Biochemist: What is the target?

Structural biologist: A putative pterin-4-alpha-carbinolamine dehydratase from Actinomycetota. The site takes in an N-terminal helix, the loop and strand that follow it, and the C-terminal end of the protein.

Biochemist: The target sequence is MSTLDDDAVASALAGLAWEREGNELVKTVKLKDFAQAMRFVNAVAEAAEAANHHPDISISWNTVRLQLSTHSAGGITQKDLDLARRIDGLG

The starting antibody Fv is VH: QVQLLESGGKLVKPGGSLRLSCAASGFPLEFHRMIWIRQAPGKGLEWISYISGKGANTIYADSLMGRFTISRDNAKNSLYLQMNSLRTEDTAVYYCARQDVEIDEESSSTLAIDHWGQGTLVTVSS VL: DIVMTQSPLSLPVTPGEPASISCRSSQSLVNSNGNNLLEWYLQKPGQSPQLLIYLASNRFSGVPDRFSGSGSGTDFTLKISRVEAEDAGVYYCMQILQFPLTFGGGTKVEIK

This is the structural model for those sequences.
Amino acid sequence: MSTLDDDAVASALAGLAWEREGNELVKTVKLKDFAQAMRFVNAVAEAAEAANHHPDISISWNTVRLQLSTHSAGGITQKDLDLARRIDGLG
Amino acid sequence: QVQLLESGGKLVKPGGSLRLSCAASGFPLEFHRMIWIRQAPGKGLEWISYISGKGANTIYADSLMGRFTISRDNAKNSLYLQMNSLRTEDTAVYYCARQDVEIDEESSSTLAIDHWGQGTLVTVSS
Amino acid sequence: DIVMTQSPLSLPVTPGEPASISCRSSQSLVNSNGNNLLEWYLQKPGQSPQLLIYLASNRFSGVPDRFSGSGSGTDFTLKISRVEAEDAGVYYCMQILQFPLTFGGGTKVEIK
Repeated sequence: MSTLDDDAVASALAGLAWEREGNELVKTVKLKDFAQAMRFVNAVAEAAEAANHHPDISISWNTVRLQLSTHSAGGITQKDLDLARRIDGLG
Repeated sequence: QVQLLESGGKLVKPGGSLRLSCAASGFPLEFHRMIWIRQAPGKGLEWISYISGKGANTIYADSLMGRFTISRDNAKNSLYLQMNSLRTEDTAVYYCARQDVEIDEESSSTLAIDHWGQGTLVTVSS
Repeated sequence: DIVMTQSPLSLPVTPGEPASISCRSSQSLVNSNGNNLLEWYLQKPGQSPQLLIYLASNRFSGVPDRFSGSGSGTDFTLKISRVEAEDAGVYYCMQILQFPLTFGGGTKVEIK
């Protein structure tokens, strides 16, 4: 799996509720409370397992930060974009 | 109540510079990606720039040829568009707009433009 | 760039009659979730644009049910079942699948 060039990533961000930070896609979500944050995290975990591709997940009370990158490729790949899009579809 | 109010549009000579402001109220700007869209008199809508919620990413329409810079000051809940080397074809009403990102129980995220400002007119003429 | 083509350019309509507006994209607007990233906006005379439809077929909050969006892939339609005087204005489709964001050229709906 090869990394996507910068223009491809930038173009794809139009339809994604994620930001690019360096070689990662980042999403920060503030939920109503800790219980809602944990429900969101568990939904993300289910999507990540199904895709066999996993974000770094940080939780601070009601705030969840997700970071996606493909370590083996050293940057952002189509797997990262596909999972980011899937996570944006979680309700 | 969500509101976006642009200001700073005026008559400017070709080659001049102008800074537009967009004041946001009723929501914290830092959680929303913001865009500028323009509309030349009697013409359609043209997207011109995007900035991410934290300001880490910016993207510009190629037609701007590097002459415009979008920025935000989340502490002041404000969005800006710096316009340099203005040309007559830049004459337009400039709108700031919010792309909403919603996470709720069963809804997909939407990036629709759910709020538009009133617009501010920039006229570039000698 | 994704080119968005609207037709007709101008659409005079008698109040109470239906209206139909076409939007075609130069490539599919379906994302990996199966959603069509196509939106419809109305700009009434002297006003800024307002959102009508998102994800090709979902009405935005407060939009009357006489407005409906349909279509998939590259061909999309906005229908107004019974046009009212307040529906006059220019309708735009827009894709949000990729930057640059692009609008259709607009369809001016006029009340006869």

How should I read your answers?

Structural biologist: Every structure and binding effect here is a model prediction, not an experimental finding. HC and LC mark the antibody's heavy and light chains, each numbered sequentially. Residues without either label belong to the target.

Biochemist: What about isoleucine in place of HC Arg33, with glycine in place of HC Asn57?

Structural biologist: Computed binding goes down sharply, and the model cannot place the mutant reliably. HC Arg33, in CDR-H1, hydrogen-bonds to the backbone of Leu13, Ala14 and Leu16. HC Asn57, in CDR-H2, does the same with Arg20. Neither replacement has a side chain capable of such bonds, though I cannot say which loss matters more. We keep the starting design.

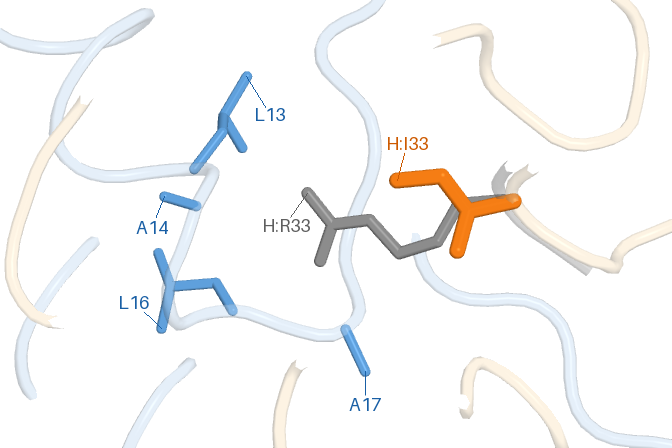
Isoleucine (orange) in place of HC Arg33 (gray), overlaid on the earlier pose, with target Leu13, Ala14, Leu16 and Ala17 (blue). In every panel, a dashed line is a polar contact in that particular model; some don't hold up in repeat predictions, and the text doesn't count them.

Biochemist: Tyrosine in place of HC Ile103, with glycine in place of LC Asn31?

Structural biologist: Predicted affinity is about unchanged, so neither is kept. In CDR-H3, tyrosine preserves isoleucine's contact with Val29 and also reaches Phe40. In CDR-L1, glycine gives up most of asparagine's packing against Arg85. A gain and a loss may cancel.

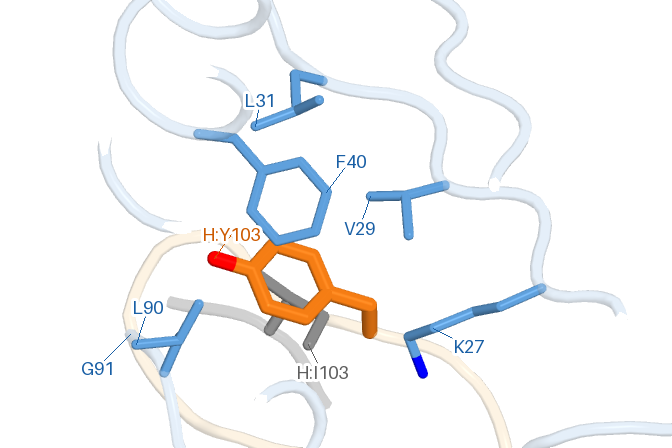
Tyrosine in place of HC Ile103, with target Val29, Leu31 and Phe40.

Biochemist: And threonine in place of HC Ile103, with aspartate in place of HC Ser109?

Structural biologist: That mutant comes out far behind in the prediction, with no dependable binding geometry. Threonine offers Val29 less hydrophobic surface. HC Ser109, also in CDR-H3, makes a backbone hydrogen bond with Asp88, so aspartate could bring two negative charges together. Either might be responsible.

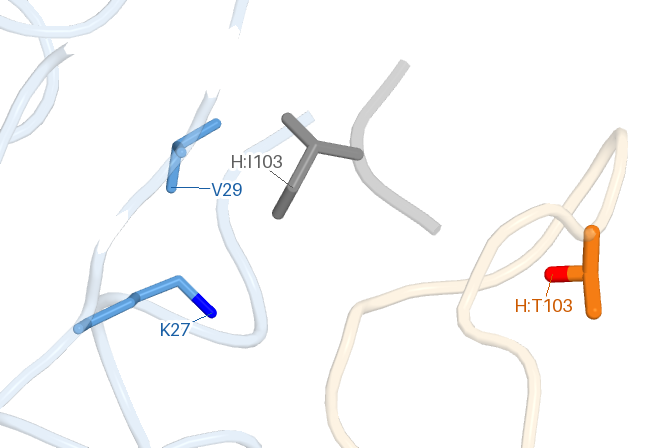
Threonine in place of HC Ile103, overlaid on the earlier pose, with target Lys27 and Val29.

Biochemist: Glycine in place of HC Glu106, plus leucine in place of LC Phe99?

Structural biologist: Computed binding holds roughly level, and we keep neither. CDR-H3 position 106 only grazes the target with either residue. In CDR-L3, leucine loses phenylalanine's packing on Leu13 and one hydrogen bond to Ser11, but lies against Ser11 and Ala14. Meanwhile, HC Arg33 gains a bond to the Trp18 backbone and HC Asn57 stops packing on Arg20.

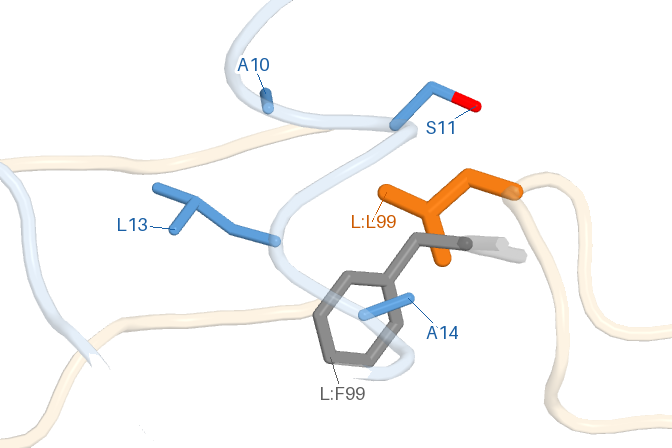
Leucine in place of LC Phe99, with target Ser11, Leu13 and Ala14.

Biochemist: What does glycine in place of HC Ser107 do?

Structural biologist: Predicted affinity increases greatly, making this the best design so far. Serine only brushes Leu90 and Gly91, and glycine makes just light contact with Leu31, Phe40, Ile87 and Leu90. Its neighbors gain, though: HC Glu106 packs against Gly91 and HC Ser109 hydrogen-bonds to Lys27. Glycine's backbone freedom probably lets CDR-H3 settle more closely.

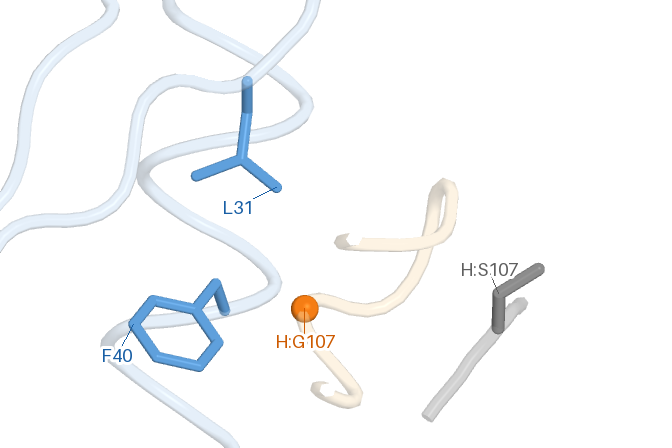
Glycine in place of HC Ser107, the earlier binder overlaid on the new pose, with target Leu31 and Phe40.

Biochemist: Building on that, threonine in place of HC Ser108 and tyrosine in place of HC Ser109?

Structural biologist: Computed binding goes down. HC Ser108 hydrogen-bonds to the backbone of Asp88 and Leu90, whereas threonine holds no stable contact. Tyrosine still rests on Asp88 but loses the bonds to it and to Lys27. Packing by HC Ile103 and HC Glu106 also disappears, suggesting that added bulk at one or both positions displaces the loop.

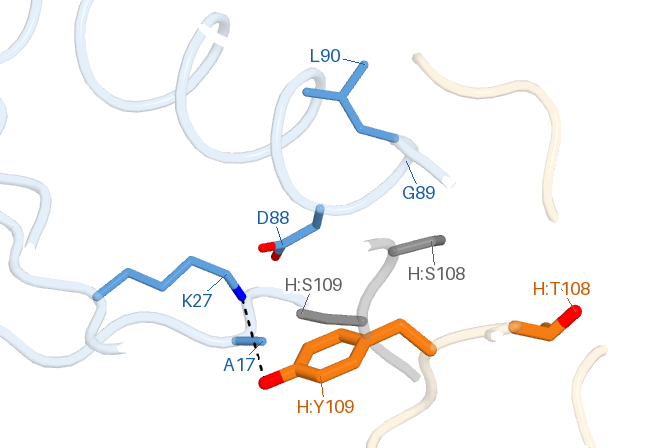
Threonine and tyrosine in place of HC Ser108 and HC Ser109, with target Lys27, Asp88 and Leu90.

Biochemist: How about tyrosine in place of HC Ile103 on its own?

Structural biologist: It comes out behind the best design so far in the prediction. This time the ring packs only on Val29, as isoleucine does, and HC Ser108 loses its bond to the Asp88 backbone. With HC Gly107 present, the larger side chain seems to disturb the loop without adding anything.

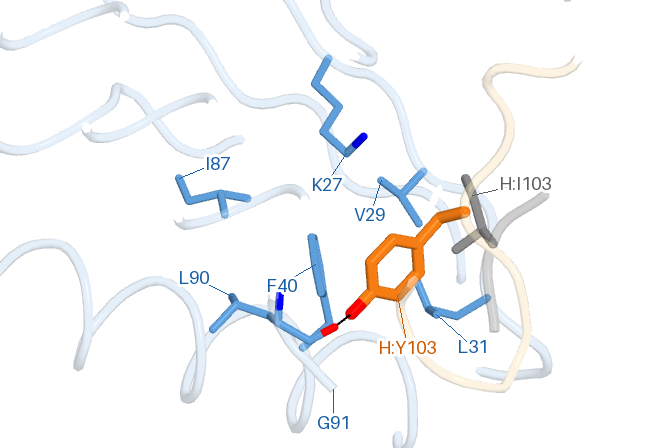
Tyrosine in place of HC Ile103, with target Val29, Phe40 and Leu90.

Biochemist: Isoleucine in place of HC Glu105?

Structural biologist: Predicted affinity decreases. This CDR-H3 glutamate skims Leu31 and Gln36, while isoleucine finds no lasting partner. HC Arg33 and HC Tyr50 gain polar contacts with Glu19, but HC Gly53 loses its bond there and HC Ser108 loses its bond to Asp88. These mixed shifts give no clear explanation.

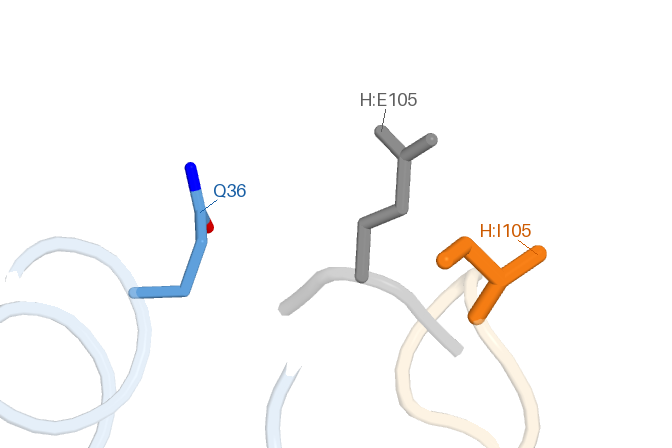
Isoleucine in place of HC Glu105, with target Gln36.

Biochemist: Aspartate in place of HC Leu111?

Structural biologist: Computed binding goes down steeply, and no trustworthy complex emerges. This CDR-H3 leucine lies against Gly15, Leu16 and Ala17. That uncharged stretch suits a hydrophobic side chain, and burying a carboxylate there is probably costly.

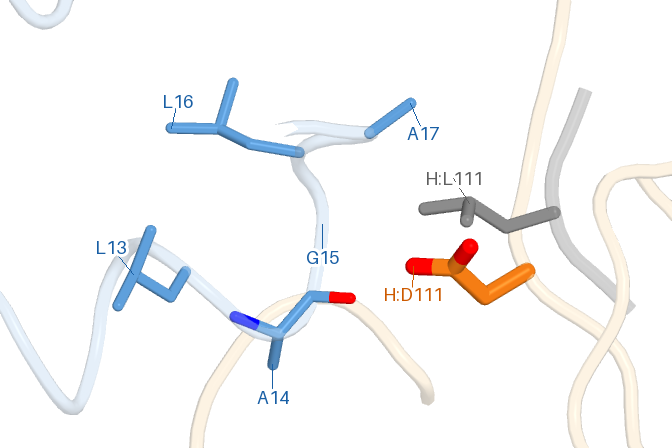
Aspartate in place of HC Leu111, overlaid on the earlier pose, with target Gly15, Leu16 and Ala17.

Biochemist: Asparagine in place of HC Ser109, together with phenylalanine in place of LC Ile96?

Structural biologist: The pair comes out behind in the prediction. Asparagine keeps the Lys27 bond and touches Ala17, but lets go of Asp88. HC Ser108 loses both its bonds, and HC Glu106 its packing. In CDR-L3, phenylalanine retains isoleucine's backbone bond with Gly15. The losses cluster around the asparagine, although the two mutations cannot be separated here.

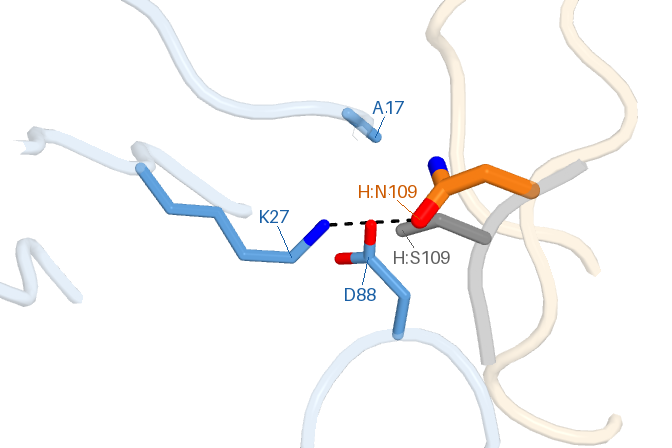
Asparagine in place of HC Ser109, with target Ala17, Lys27 and Asp88.

Biochemist: What happens with phenylalanine in place of HC Leu111?

Structural biologist: There is a large decrease in predicted affinity. The ring packs against Gly15 alone, losing Leu16 and Ala17. Taken with the aspartate result, this suggests the spot needs leucine's shape as well as its hydrophobicity.

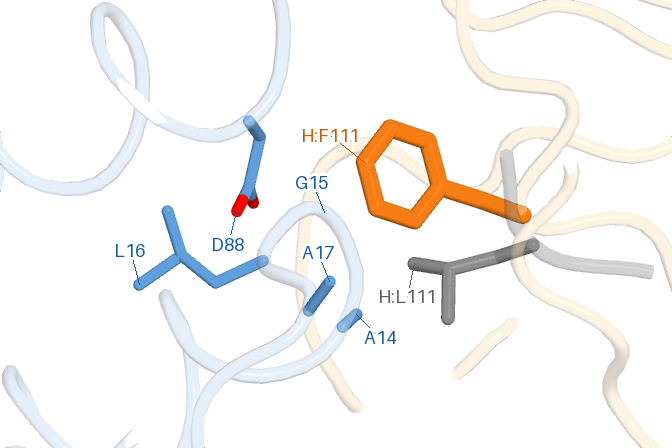
Phenylalanine in place of HC Leu111, with target Gly15, Leu16 and Ala17.

Biochemist: And arginine in place of HC Ser109?

Structural biologist: Computed binding goes down a long way. Arginine touches Asp88 and bonds to the Leu90 backbone, but it puts a positive charge beside Lys27, where serine has a hydrogen bond. The backbone bond with Asp88 goes, as do contacts from HC Ile103, HC Glu106 and HC Ser108. New contacts outside the loop evidently do not compensate. Every replacement here is larger than serine, so size may be the shared problem, with repulsion adding to it.

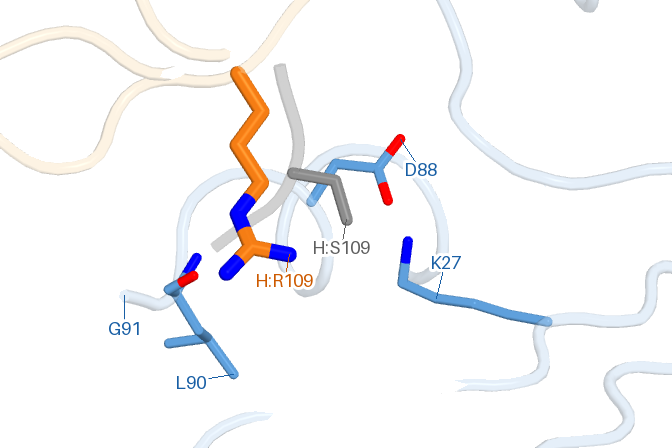
Arginine in place of HC Ser109, the earlier binder overlaid on the new pose, with target Lys27, Asp88 and Leu90.

Biochemist: Arginine in place of HC Asn57, with asparagine in place of LC Ser32?

Structural biologist: Predicted affinity stays about the same, so neither is carried forward. Arginine trades the Arg20 contacts for packing on Ala10, while the CDR-L1 asparagine packs against Arg85, which serine hardly reaches. Other contacts come and go, including a new salt bridge from HC Arg33 to Glu19, with no apparent net benefit.

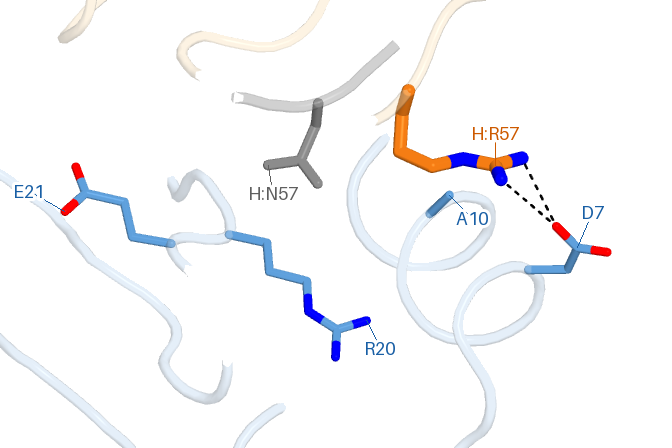
Arginine in place of HC Asn57, with target Ala10, Arg20 and Glu21.

Biochemist: Glycine in place of HC Ser52, and tyrosine in place of LC Leu37?

Structural biologist: This mutant comes out ahead in the prediction and becomes the best design so far. The CDR-L1 tyrosine packs against Gly15, which leucine barely reaches, and a target glycine leaves room for a flat ring. In CDR-H2, glycine gives up most of serine's contact with Glu19, perhaps clearing space for the salt bridge HC Arg33 now makes there. LC Asn33 also gains packing on Gly89. Neither mutation can be credited alone.

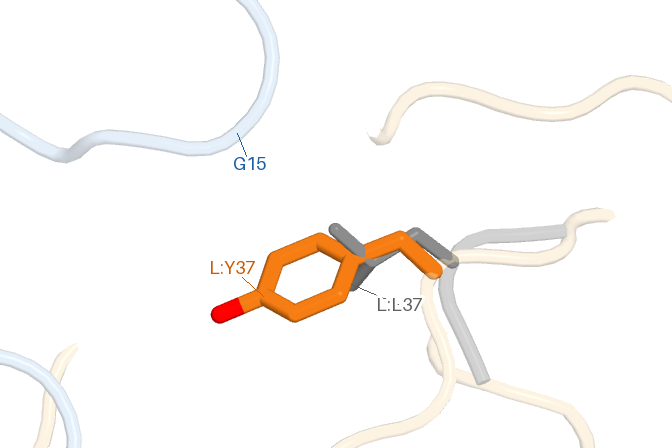
Tyrosine in place of LC Leu37, with target Gly15.

Biochemist: From there, leucine in place of LC Ile96?

Structural biologist: Computed binding barely moves, so isoleucine stays. The bond with Gly15 survives, as expected for one made by the backbone. LC Leu97 loses its own bond to Gly15, while HC Asn57 gains contact with Leu13.

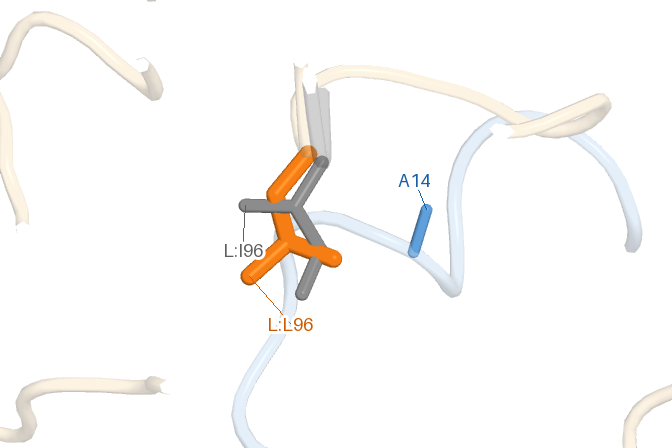
Leucine in place of LC Ile96, with target Ala14.

Biochemist: Glycine in place of LC Phe99?

Structural biologist: Predicted affinity increases, and the mutation is kept. The ring's packing on Ser11, Leu13 and Ala14 vanishes, but both backbone-mediated bonds to Ser11 remain. HC Tyr50 gains a bond to the Ala10 backbone, HC Arg33 switches a bond from Leu16 to Ala14, and HC Lys54 packs on Glu21. HC Asn57 loses its Arg20 bond and HC Ile103 leaves Val29. Removing the ring may let the antibody reseat on the helix, though the contacts alone do not settle it.

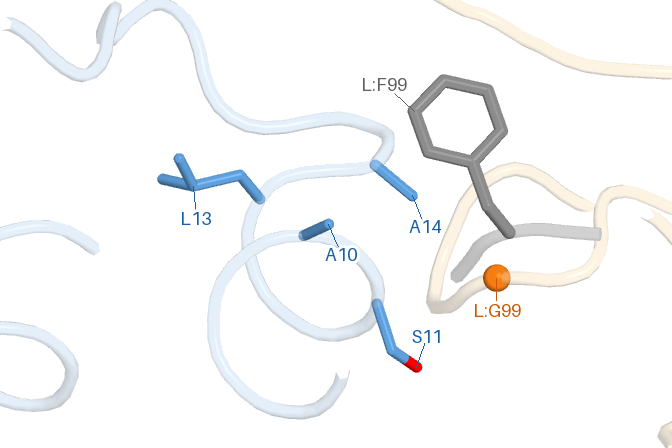
Glycine in place of LC Phe99, with target Ala10, Ser11, Leu13 and Ala14.

Biochemist: Which design is best overall?

Structural biologist: That one, with HC Gly52, HC Gly107, LC Tyr37 and LC Gly99. Its interface is modelled confidently, and it comes out far ahead of the start in the prediction.

Its sequence is VH: QVQLLESGGKLVKPGGSLRLSCAASGFPLEFHRMIWIRQAPGKGLEWISYIGGKGANTIYADSLMGRFTISRDNAKNSLYLQMNSLRTEDTAVYYCARQDVEIDEEGSSTLAIDHWGQGTLVTVSS VL: DIVMTQSPLSLPVTPGEPASISCRSSQSLVNSNGNNYLEWYLQKPGQSPQLLIYLASNRFSGVPDRFSGSGSGTDFTLKISRVEAEDAGVYYCMQILQGPLTFGGGTKVEIK

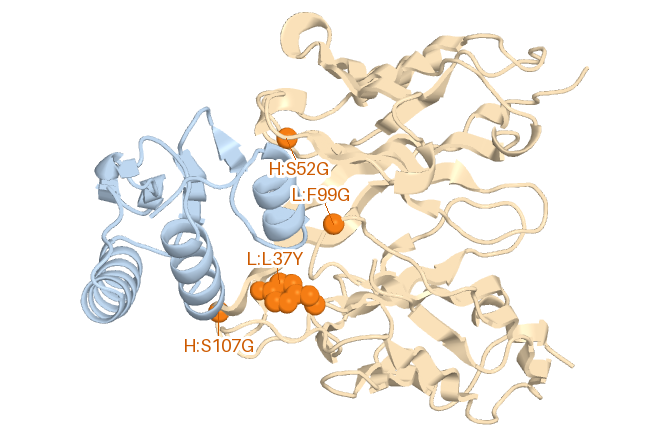
The final complex, target pale blue and antibody pale orange, with the mutated positions as orange spheres.

Biochemist: So what does this target want from a binder?

Structural biologist: The predictions favor recognizing its exposed backbone. Arginine at HC 33 bonds to the backbone of Leu13, Ala14 and Trp18 and pairs with Glu19. Around Gly15 to Ala17, they favor leucine at HC 111, with the LC Ile96 backbone bonding to Gly15. Tyrosine at LC 37 adds packing there, though its benefit appears only alongside HC Gly52.

Elsewhere they favor small residues: glycine at HC 107, serines at HC 108 and HC 109 near Lys27 and the target's C-terminus, and glycine at LC 99 beside Ser11. They argue against aspartate or phenylalanine at HC 111, isoleucine at HC 105, tyrosine at HC 103 once HC Gly107 is present, and bulk or positive charge at HC 109.